# Substitution by substitution: a nanobody against Golgi SNAP receptor complex member 1

The target is Golgi SNAP receptor complex member 1, from Pentapetalae: MEVSSSWDALRKQARKLEAQLDEQMNSYRKVVSTKVSTKSDTTETDLESGIDQLLKQLQQLNSQMQAWVSSGGSEMVSHTLTRHQEILQDLTQVLWVLNQ

The starting nanobody, numbered sequentially rather than by an antibody scheme: QVQLQESGGGLVQAGGSLRLSCAASGRTDIINAMGWFRKAPGKEREFVAAIHLLVDTTYYADSVKGRFAFSRDNAKNTVYLQMNSLKPEDTAVYYCVADKSYIRVSPRAESWDYWGQGTQVTVSS

A model of the two together, with the target as the first chain:
């Protein structure tokens, strides 16, 4: 990975993680919605662990984008970062709703 | 192992305010969420508020929205619950909670692995 990666490279990585996370959350939603018991099984636990790791990686990547913006990013780049931060927050809200 | 210690409870008149504190110690590096539950006599444990420590998103029970505010001090591994416009119905033992799983943050008490000893809040009419 390039230490001084261009903004476009960071954005592409974030979109890839967001797509992977959306896929795993769709799988998680199906597992929890079809479950008769409230007790977690191995499939549910594996999905939870994977989602948790992807959320941490995405936050870490958003922090790298924030550092790039802070070092002299344009107003356009700053607005793009805000959208990625909002996506992460929206995903946590979906998880909150799913675990009610 | 994680230990949670609540403080700031007490007796207050209706309409008053209290600020609860919860200090985390031990393996605080594994904590990804913190929150508050309460238990009144004759009732089940009730969710009050929670925060996702990854993105600082806060959640509140409907019964406390607009009256209670959750905040934290990252440097001290401490969270706070500012309780305003208190009502007799808020009388309960308040428990600080924490969990190592970001995804398991929920209003269900069973989702939280770490619990404090509790602090009594009594609101007189």
């Amino acid at each position: 990975m390039e230490v001084s990666s261009s903004w476009d490279a960071l954005r592409k990585q974030a979109r890839k993680l967001e797509a992977q996370l959306d896929e795993q959350m769709n799988s998680y939603r199906k597992v929890v919605s079809t479950k008769v018991s409230t007790k977690s099984d191995t499939t549910e636990t594996d999905l939870e662990s994977g989602i948790d790791q992807l959320l941490k990686q995405l936050q870490q990547l958003n922090s790298q984008m924030q550092a790039w913006v802070s070092s002299g990013g344009s107003e356009m780049v700053s607005h793009t970062l805000t959208r990625h931060q909002e996506i992460l927050q929206d995903l946590t809200q979906v998880l909150w709703v799913l675990n009610q | 192992q994680v230990q949670l210690q609540e403080s700031g409870g007490g007796l207050v008149q209706a309409g008053g305010s209290l600020r609860l504190s919860c200090a985390a110690s031990g393996r605080t590096d594994i904590i990804n969420a913190m929150g508050w539950f309460r238990k009144a006599p004759g009732k089940e444990r009730e969710f009050v508020a929670a925060i996702h420590l990854l993105v600082d998103t806060t959640y509140y029970a409907d019964s406390v929205k607009g009256r209670f505010a959750f905040s934290r001090d990252n440097a001290k591994n401490t969270v706070y619950l500012q309780m305003n416009s208190l009502k007799p119905e808020d009388t309960a033992v308040y428990y600080c909670v924490a969990d190592k799983s970001y995804i398991r943050v929920s209003p269900r008490a069973e989702s939280w692995d770490y619990w404090g000893q509790g602090t009594q809040v009594t609101v007189s009419s």

Nothing here has been measured: every structure and every effect on binding is a model's prediction.

## Mutant 1: Thr57→Asn/Arg104→Asn/Val105→Trp

Thr57→Asn/Arg104→Asn/Val105→Trp is expected to weaken the complex greatly. In the starting design, our first baseline, CDR2's Thr57 grazes target Gln89 and Thr92. In CDR3, Arg104 brushes target Glu48 and Val105 rests against target Trp96. The mutant cannot be placed reliably, so there are no new contacts to read. Lost charge at 104 or excess bulk at 105 could be responsible.

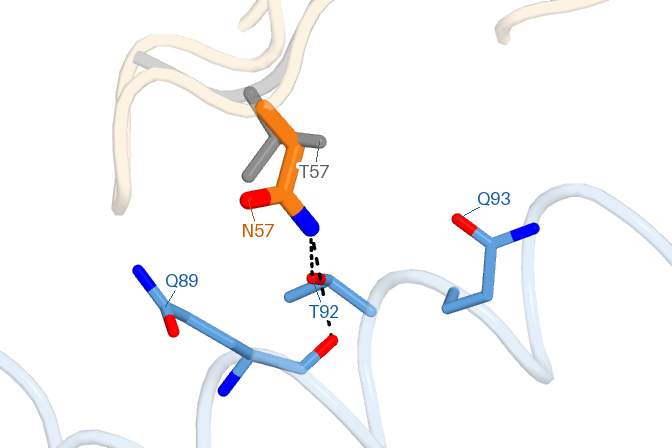
Thr57→Asn near target Gln89, Thr92 and Gln93, with the old side chain gray, the new one orange and target residues blue. In every panel, a dashed line is a polar contact in that particular model; a bond that most other predictions lack is treated as absent in the text.

## Mutant 2: Thr57→Ile/Thr58→Ile/Ile103→Val

With Thr57→Ile/Thr58→Ile/Ile103→Val, the modelled complex is far more stable. Ile57 lies against target Gln89 and Gln93, plausibly offering more nonpolar surface than threonine. Position 58 makes no lasting contact either way.

Val103 keeps isoleucine's contacts with target Tyr28, Glu48, Ile51 and Leu95 and its backbone hydrogen bond to Asn99, and adds another to Asp52. The binder's Arg104 also settles against target Glu48. The credit cannot be divided, and all three substitutions enter the baseline.

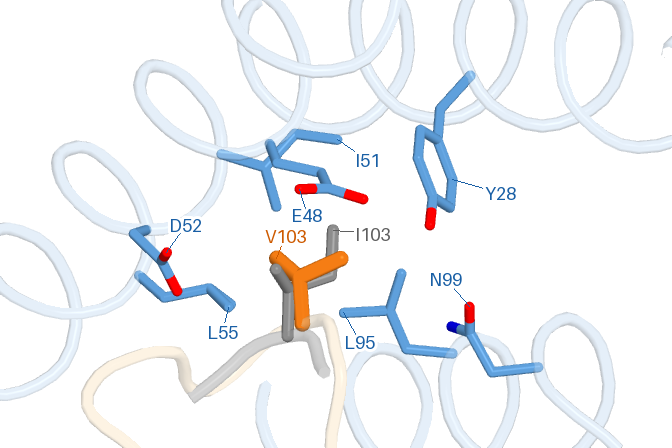
Ile103→Val among target Tyr28, Glu48, Ile51, Asp52, Leu95 and Asn99.

## Mutant 3: Tyr59→Phe/Val103→Ile

After Tyr59→Phe/Val103→Ile, the binder shows a large loss in predicted affinity. Phe59, in CDR2, keeps tyrosine's contact with target Trp96 and adds Thr92. The restored Ile103 touches target Asp52 but loses Tyr28 and both backbone hydrogen bonds. Its extra carbon may seat the loop less well here, though the missing hydroxyl at 59 could also matter.

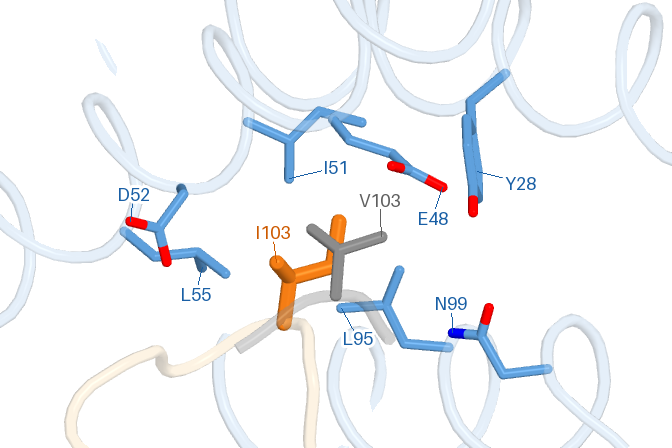
Val103→Ile among target Tyr28, Glu48, Ile51, Asp52, Leu95 and Asn99.

## Mutant 4: Tyr59→Pro/Ser106→Val

Tyr59→Pro/Ser106→Val is likely to be highly detrimental to binding. In the baseline, Tyr59 meets target Trp96 and CDR3's Ser106 meets target Asn99, but the mutant has no dependable pose. Proline removes an aromatic ring and constrains the backbone, while branched valine may fit poorly in serine's place.

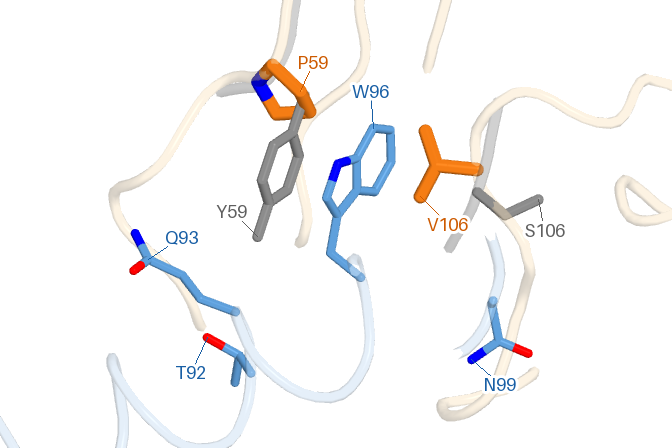
Tyr59→Pro/Ser106→Val laid onto the baseline pose, near target Thr92, Gln93, Trp96 and Asn99.

## Mutant 5: Leu54→Ile/Tyr102→Phe

Our calculations indicate that Leu54→Ile/Tyr102→Phe disfavors complex formation. Leu54, in CDR2, touches target Leu55, Gln59 and Leu88, whereas Ile54 reaches Lys56 and Gln59. Tyr102, in CDR3, lies against target Asp52 and Leu55 with a backbone hydrogen bond to Asp52; Phe102 meets Trp96 instead. The binder's Val105 loses that same tryptophan, suggesting that these conservative substitutions together rearrange the loop.

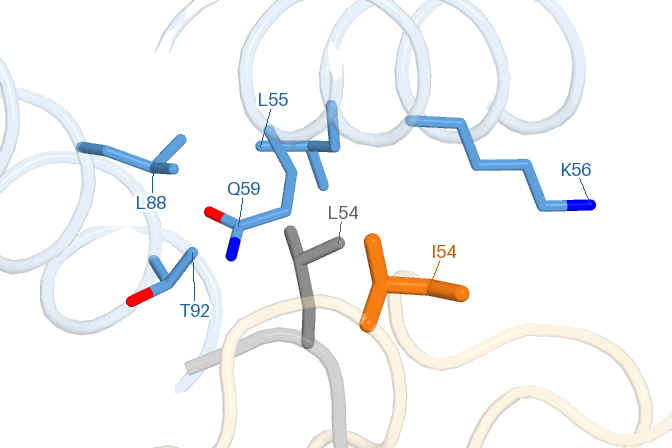
Leu54→Ile beside target Leu55, Lys56, Gln59 and Leu88.

## Mutant 6: Ser106→Tyr

Ser106→Tyr is expected to leave the complex much weaker. Tyrosine retains serine's contact with target Asn99 and adds Trp96, but its neighbors pay: Val105 loses target Trp96, and Arg108 loses its hydrogen bond to the backbone of target Asn99. The ring probably pushes this stretch of CDR3 out of place.

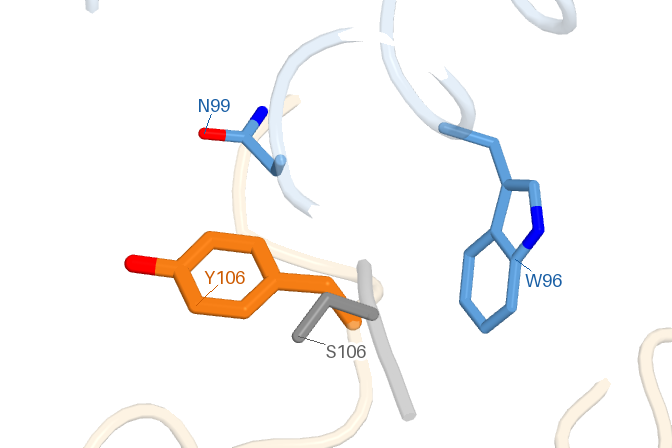
Ser106→Tyr beside target Trp96 and Asn99.

## Mutant 7: Ile57→Val/Tyr59→Asp

If the binder acquires Ile57→Val/Tyr59→Asp, the predicted complex becomes far less stable. No convincing pose emerges. Valine shortens the side chain that reached target Gln89 and Gln93, and aspartate puts a charge where a ring met target Trp96. Both changes remove nonpolar surface, a possible reason for the loss.

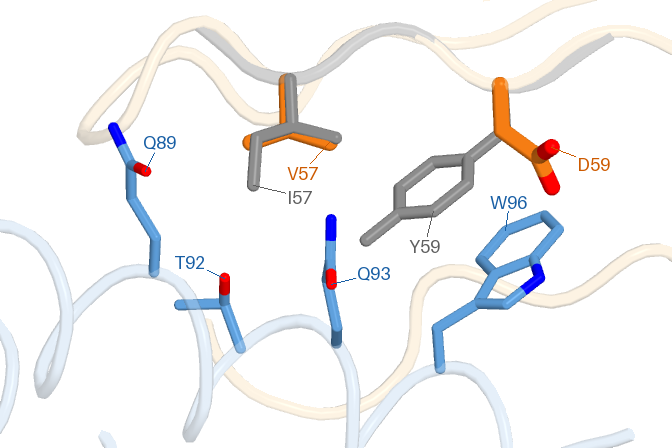
Ile57→Val/Tyr59→Asp laid onto the baseline pose, near target Gln89, Thr92, Gln93 and Trp96.

## Mutant 8: Val55→Gln/Ser101→Asn/Pro107→Gly

After Val55→Gln/Ser101→Asn/Pro107→Gly, computed affinity falls below the baseline. In CDR2, Val55 touches target Leu88, Gln89 and Thr92, while Gln55 keeps only Leu88. In CDR3, Asn101 touches target Asp52 without serine's hydrogen bond, and Val103 loses its backbone bond to that residue too. Gly107 only skims target Trp96 and Gln100, where proline fitted closely. With contacts thinning at all three sites, no single substitution can be blamed.

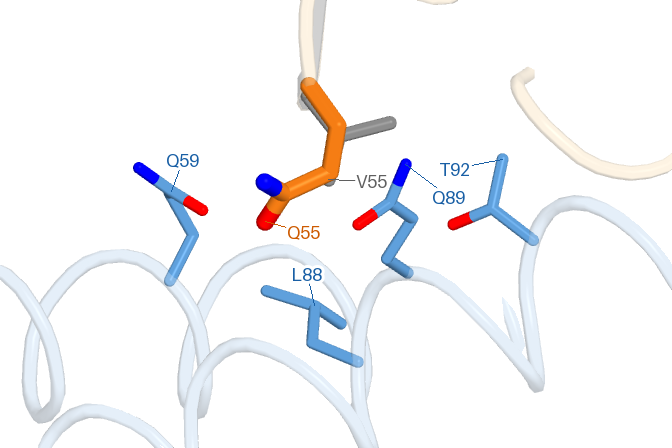
Val55→Gln near target Leu88, Gln89 and Thr92.

## Mutant 9: His52→Asn

His52→Asn is likely to benefit binding, and it joins the baseline. The binder's His52, in CDR2, presses against target Thr92, while the smaller asparagine hardly reaches it. No new contact explains the gain, although relief of crowding is one possibility.

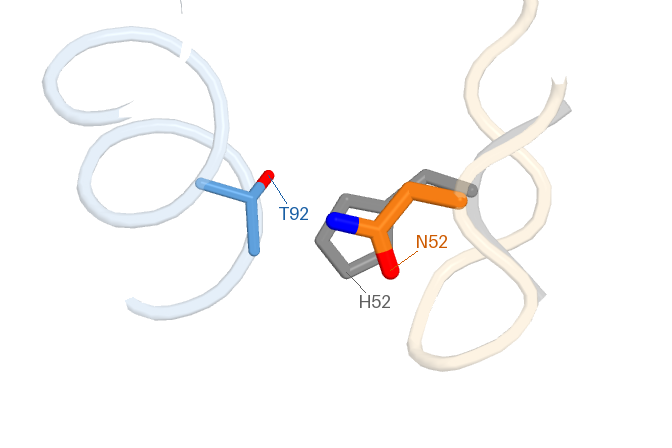
His52→Asn beside target Thr92.

## Mutant 10: Ser106→Tyr

On the updated baseline, Ser106→Tyr strongly disfavors complex formation in our calculations. Tyr106 touches target Asn99, as serine does, but Val105 again loses target Trp96, and Pro107 loses target Gln100. A similar disturbance in two backgrounds suggests that a ring does not fit here.

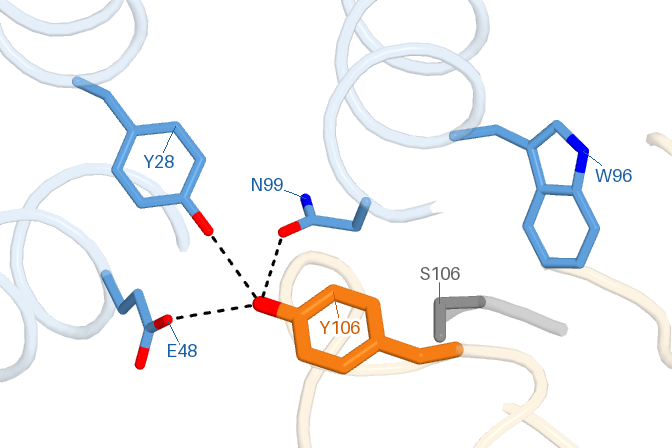
Ser106→Tyr with target Tyr28, Glu48, Trp96 and Asn99.

## Mutant 11: Leu54→Ala

Leu54→Ala is expected to leave binding about the same, so the baseline keeps leucine. Alanine gives up target Leu55 and only brushes Gln59 and Leu88, while the binder's Asn32 gains a hydrogen bond to target Lys56. Either that bond compensates, or leucine's contacts contribute little.

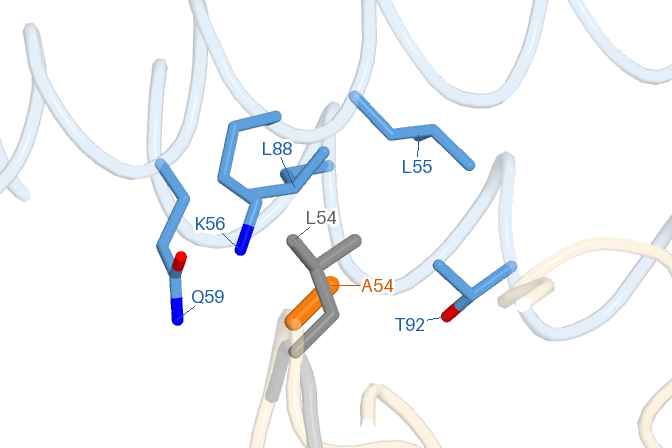
Leu54→Ala near target Leu55, Lys56, Gln59 and Leu88.

## Mutant 12: Val103→Asn/Glu110→His

With Val103→Asn/Glu110→His, the modelled complex is much less stable. Asn103 keeps the backbone hydrogen bonds and adds bonds to target Asp52 and the backbone of Glu48. However, it abandons target Tyr28 and Ile51, and Arg104 loses target Glu48.

Polar groups shed water on binding, so the extra bonds may not repay the lost hydrophobic contact. Position 110, also in CDR3, has no regular target contact in either form, but its change in charge could contribute.

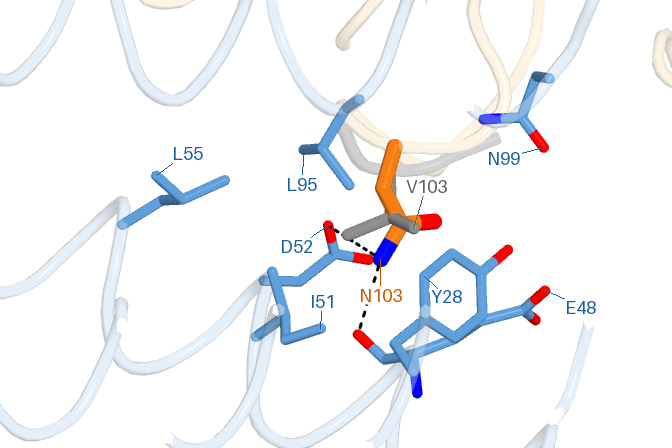
Val103→Asn among target Tyr28, Glu48, Ile51, Asp52, Leu95 and Asn99.

## Mutant 13: Ser101→Pro

After Ser101→Pro, predicted affinity drops steeply, and the model finds no trustworthy pose. Ser101 hydrogen-bonds to target Asp52. Proline cannot donate such a bond, and its ring restricts the backbone, which may distort CDR3 just ahead of Val103.

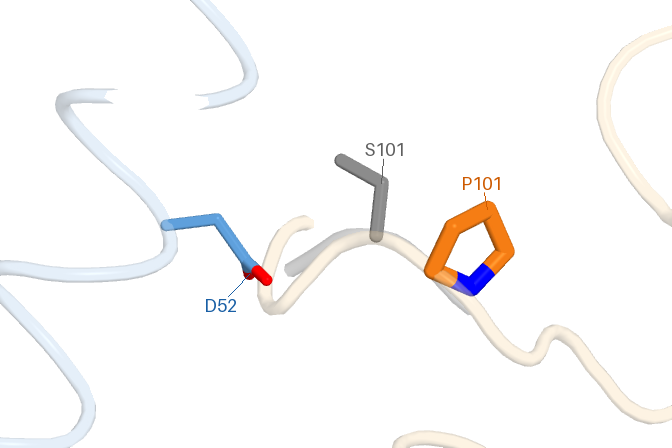
Ser101→Pro beside target Asp52.

## Mutant 14: Ser106→Asp

Ser106→Asp is likely to be very damaging to binding. Serine sits against target Asn99, whereas the aspartate mutant has no reliable placement. Taken with the tyrosine and valine mutants, this suggests a tight spot suited to a small, neutral side chain.

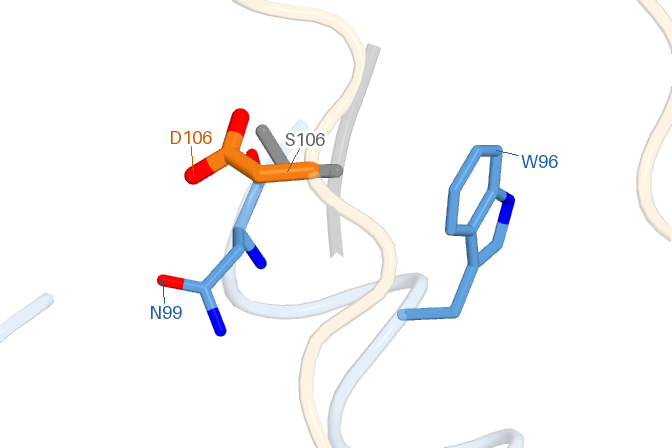
Ser106→Asp laid onto the baseline pose, near target Trp96 and Asn99.

## Mutant 15: Leu54→Gly/Val55→Pro/Tyr102→Phe

Our calculations indicate that Leu54→Gly/Val55→Pro/Tyr102→Phe heavily disfavors the complex. Gly54 retains only a glancing contact with target Gln59, and Pro55 keeps Gln89 and Thr92 but loses Leu88. Phe102 holds its backbone bond to target Asp52 while its contacts move toward Lys56 and Gln59. Val103 loses its own bond to target Asp52, and Arg104 leaves target Glu48. Since alanine is tolerated at 54, the cause may be an altered CDR2 backbone or the shifted CDR3 contacts.

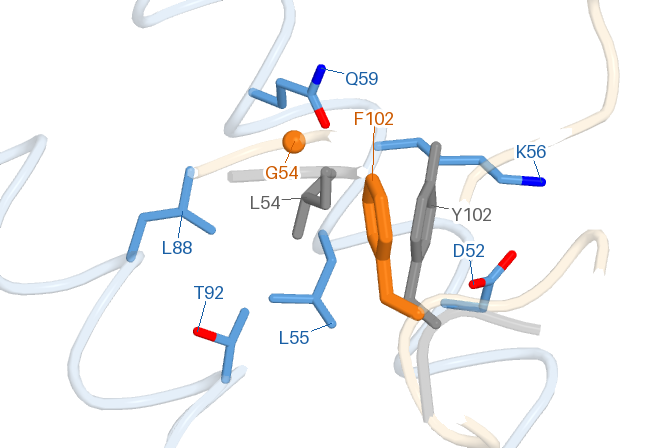
Tyr102→Phe and Leu54→Gly near target Asp52, Leu55, Lys56, Gln59 and Leu88.

## Mutant 16: Val55→Gln/Tyr102→Gly

Val55→Gln/Tyr102→Gly is expected to strengthen the complex, and it becomes the baseline. Gln55 keeps target Gln89, gives up Leu88 and hydrogen-bonds to Thr92, which valine's side chain cannot do. Gly102 gives up tyrosine's hold on target Asp52 and Leu55 and only grazes Lys56.

The pose shifts. Val103 now lies against target Leu55, Lys56 and Gln59, while Arg104 forms salt bridges with target Glu48 and Asp52. Leu54 loses the target's Leu55 and Leu88, and Ser101 loses its bond to target Asp52. Removing the ring may free CDR3 to settle differently, but neither substitution is tested alone, and Gln55 also appears in the weaker mutant 8.

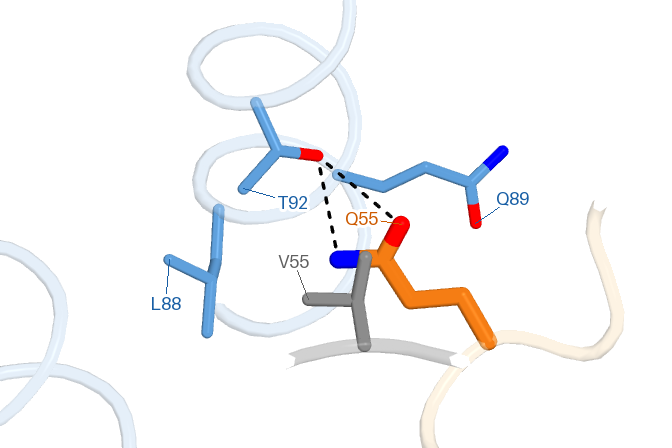
Val55→Gln beside target Leu88, Gln89 and Thr92.

## What this target wants

The best design is mutant 16, carrying His52→Asn/Val55→Gln/Thr57→Ile/Thr58→Ile/Tyr102→Gly/Ile103→Val. It has a confidently modelled interface and is predicted to bind far better than the start.

Its sequence: QVQLQESGGGLVQAGGSLRLSCAASGRTDIINAMGWFRKAPGKEREFVAAINLLQDIIYYADSVKGRFAFSRDNAKNTVYLQMNSLKPEDTAVYYCVADKSGVRVSPRAESWDYWGQGTQVTVSS

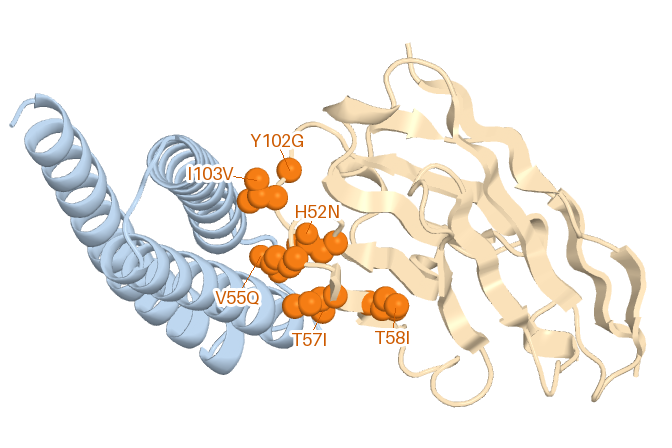
The final complex, with the target pale blue, the binder pale orange and side chains that differ from the start as orange spheres.

The predictions favor aromatic and nonpolar side chains around the target's Trp96, supplied by framework Phe47 and by Tyr59, Val105 and Pro107. They also favor positive charge facing its acidic patch: Arg104 pairs with target Glu48 and Asp52, and Arg108 with Glu48. Arg104 also lies along target Thr92 and Leu95 and hydrogen-bonds to Asn99.

Elsewhere, the preferred binder has a compact hydrophobic valine at 103, isoleucine at 57 against target Gln89, and asparagine rather than histidine at 52. Glutamine at 55, bonding to target Thr92, is favored in combination with glycine at 102. Position 54 tolerates alanine, at least in the earlier pose.

The predictions argue against bulk or negative charge at 106 and proline at 101. More tentatively, since these come from combined substitutions, they discourage replacing Tyr59 or making 103 polar.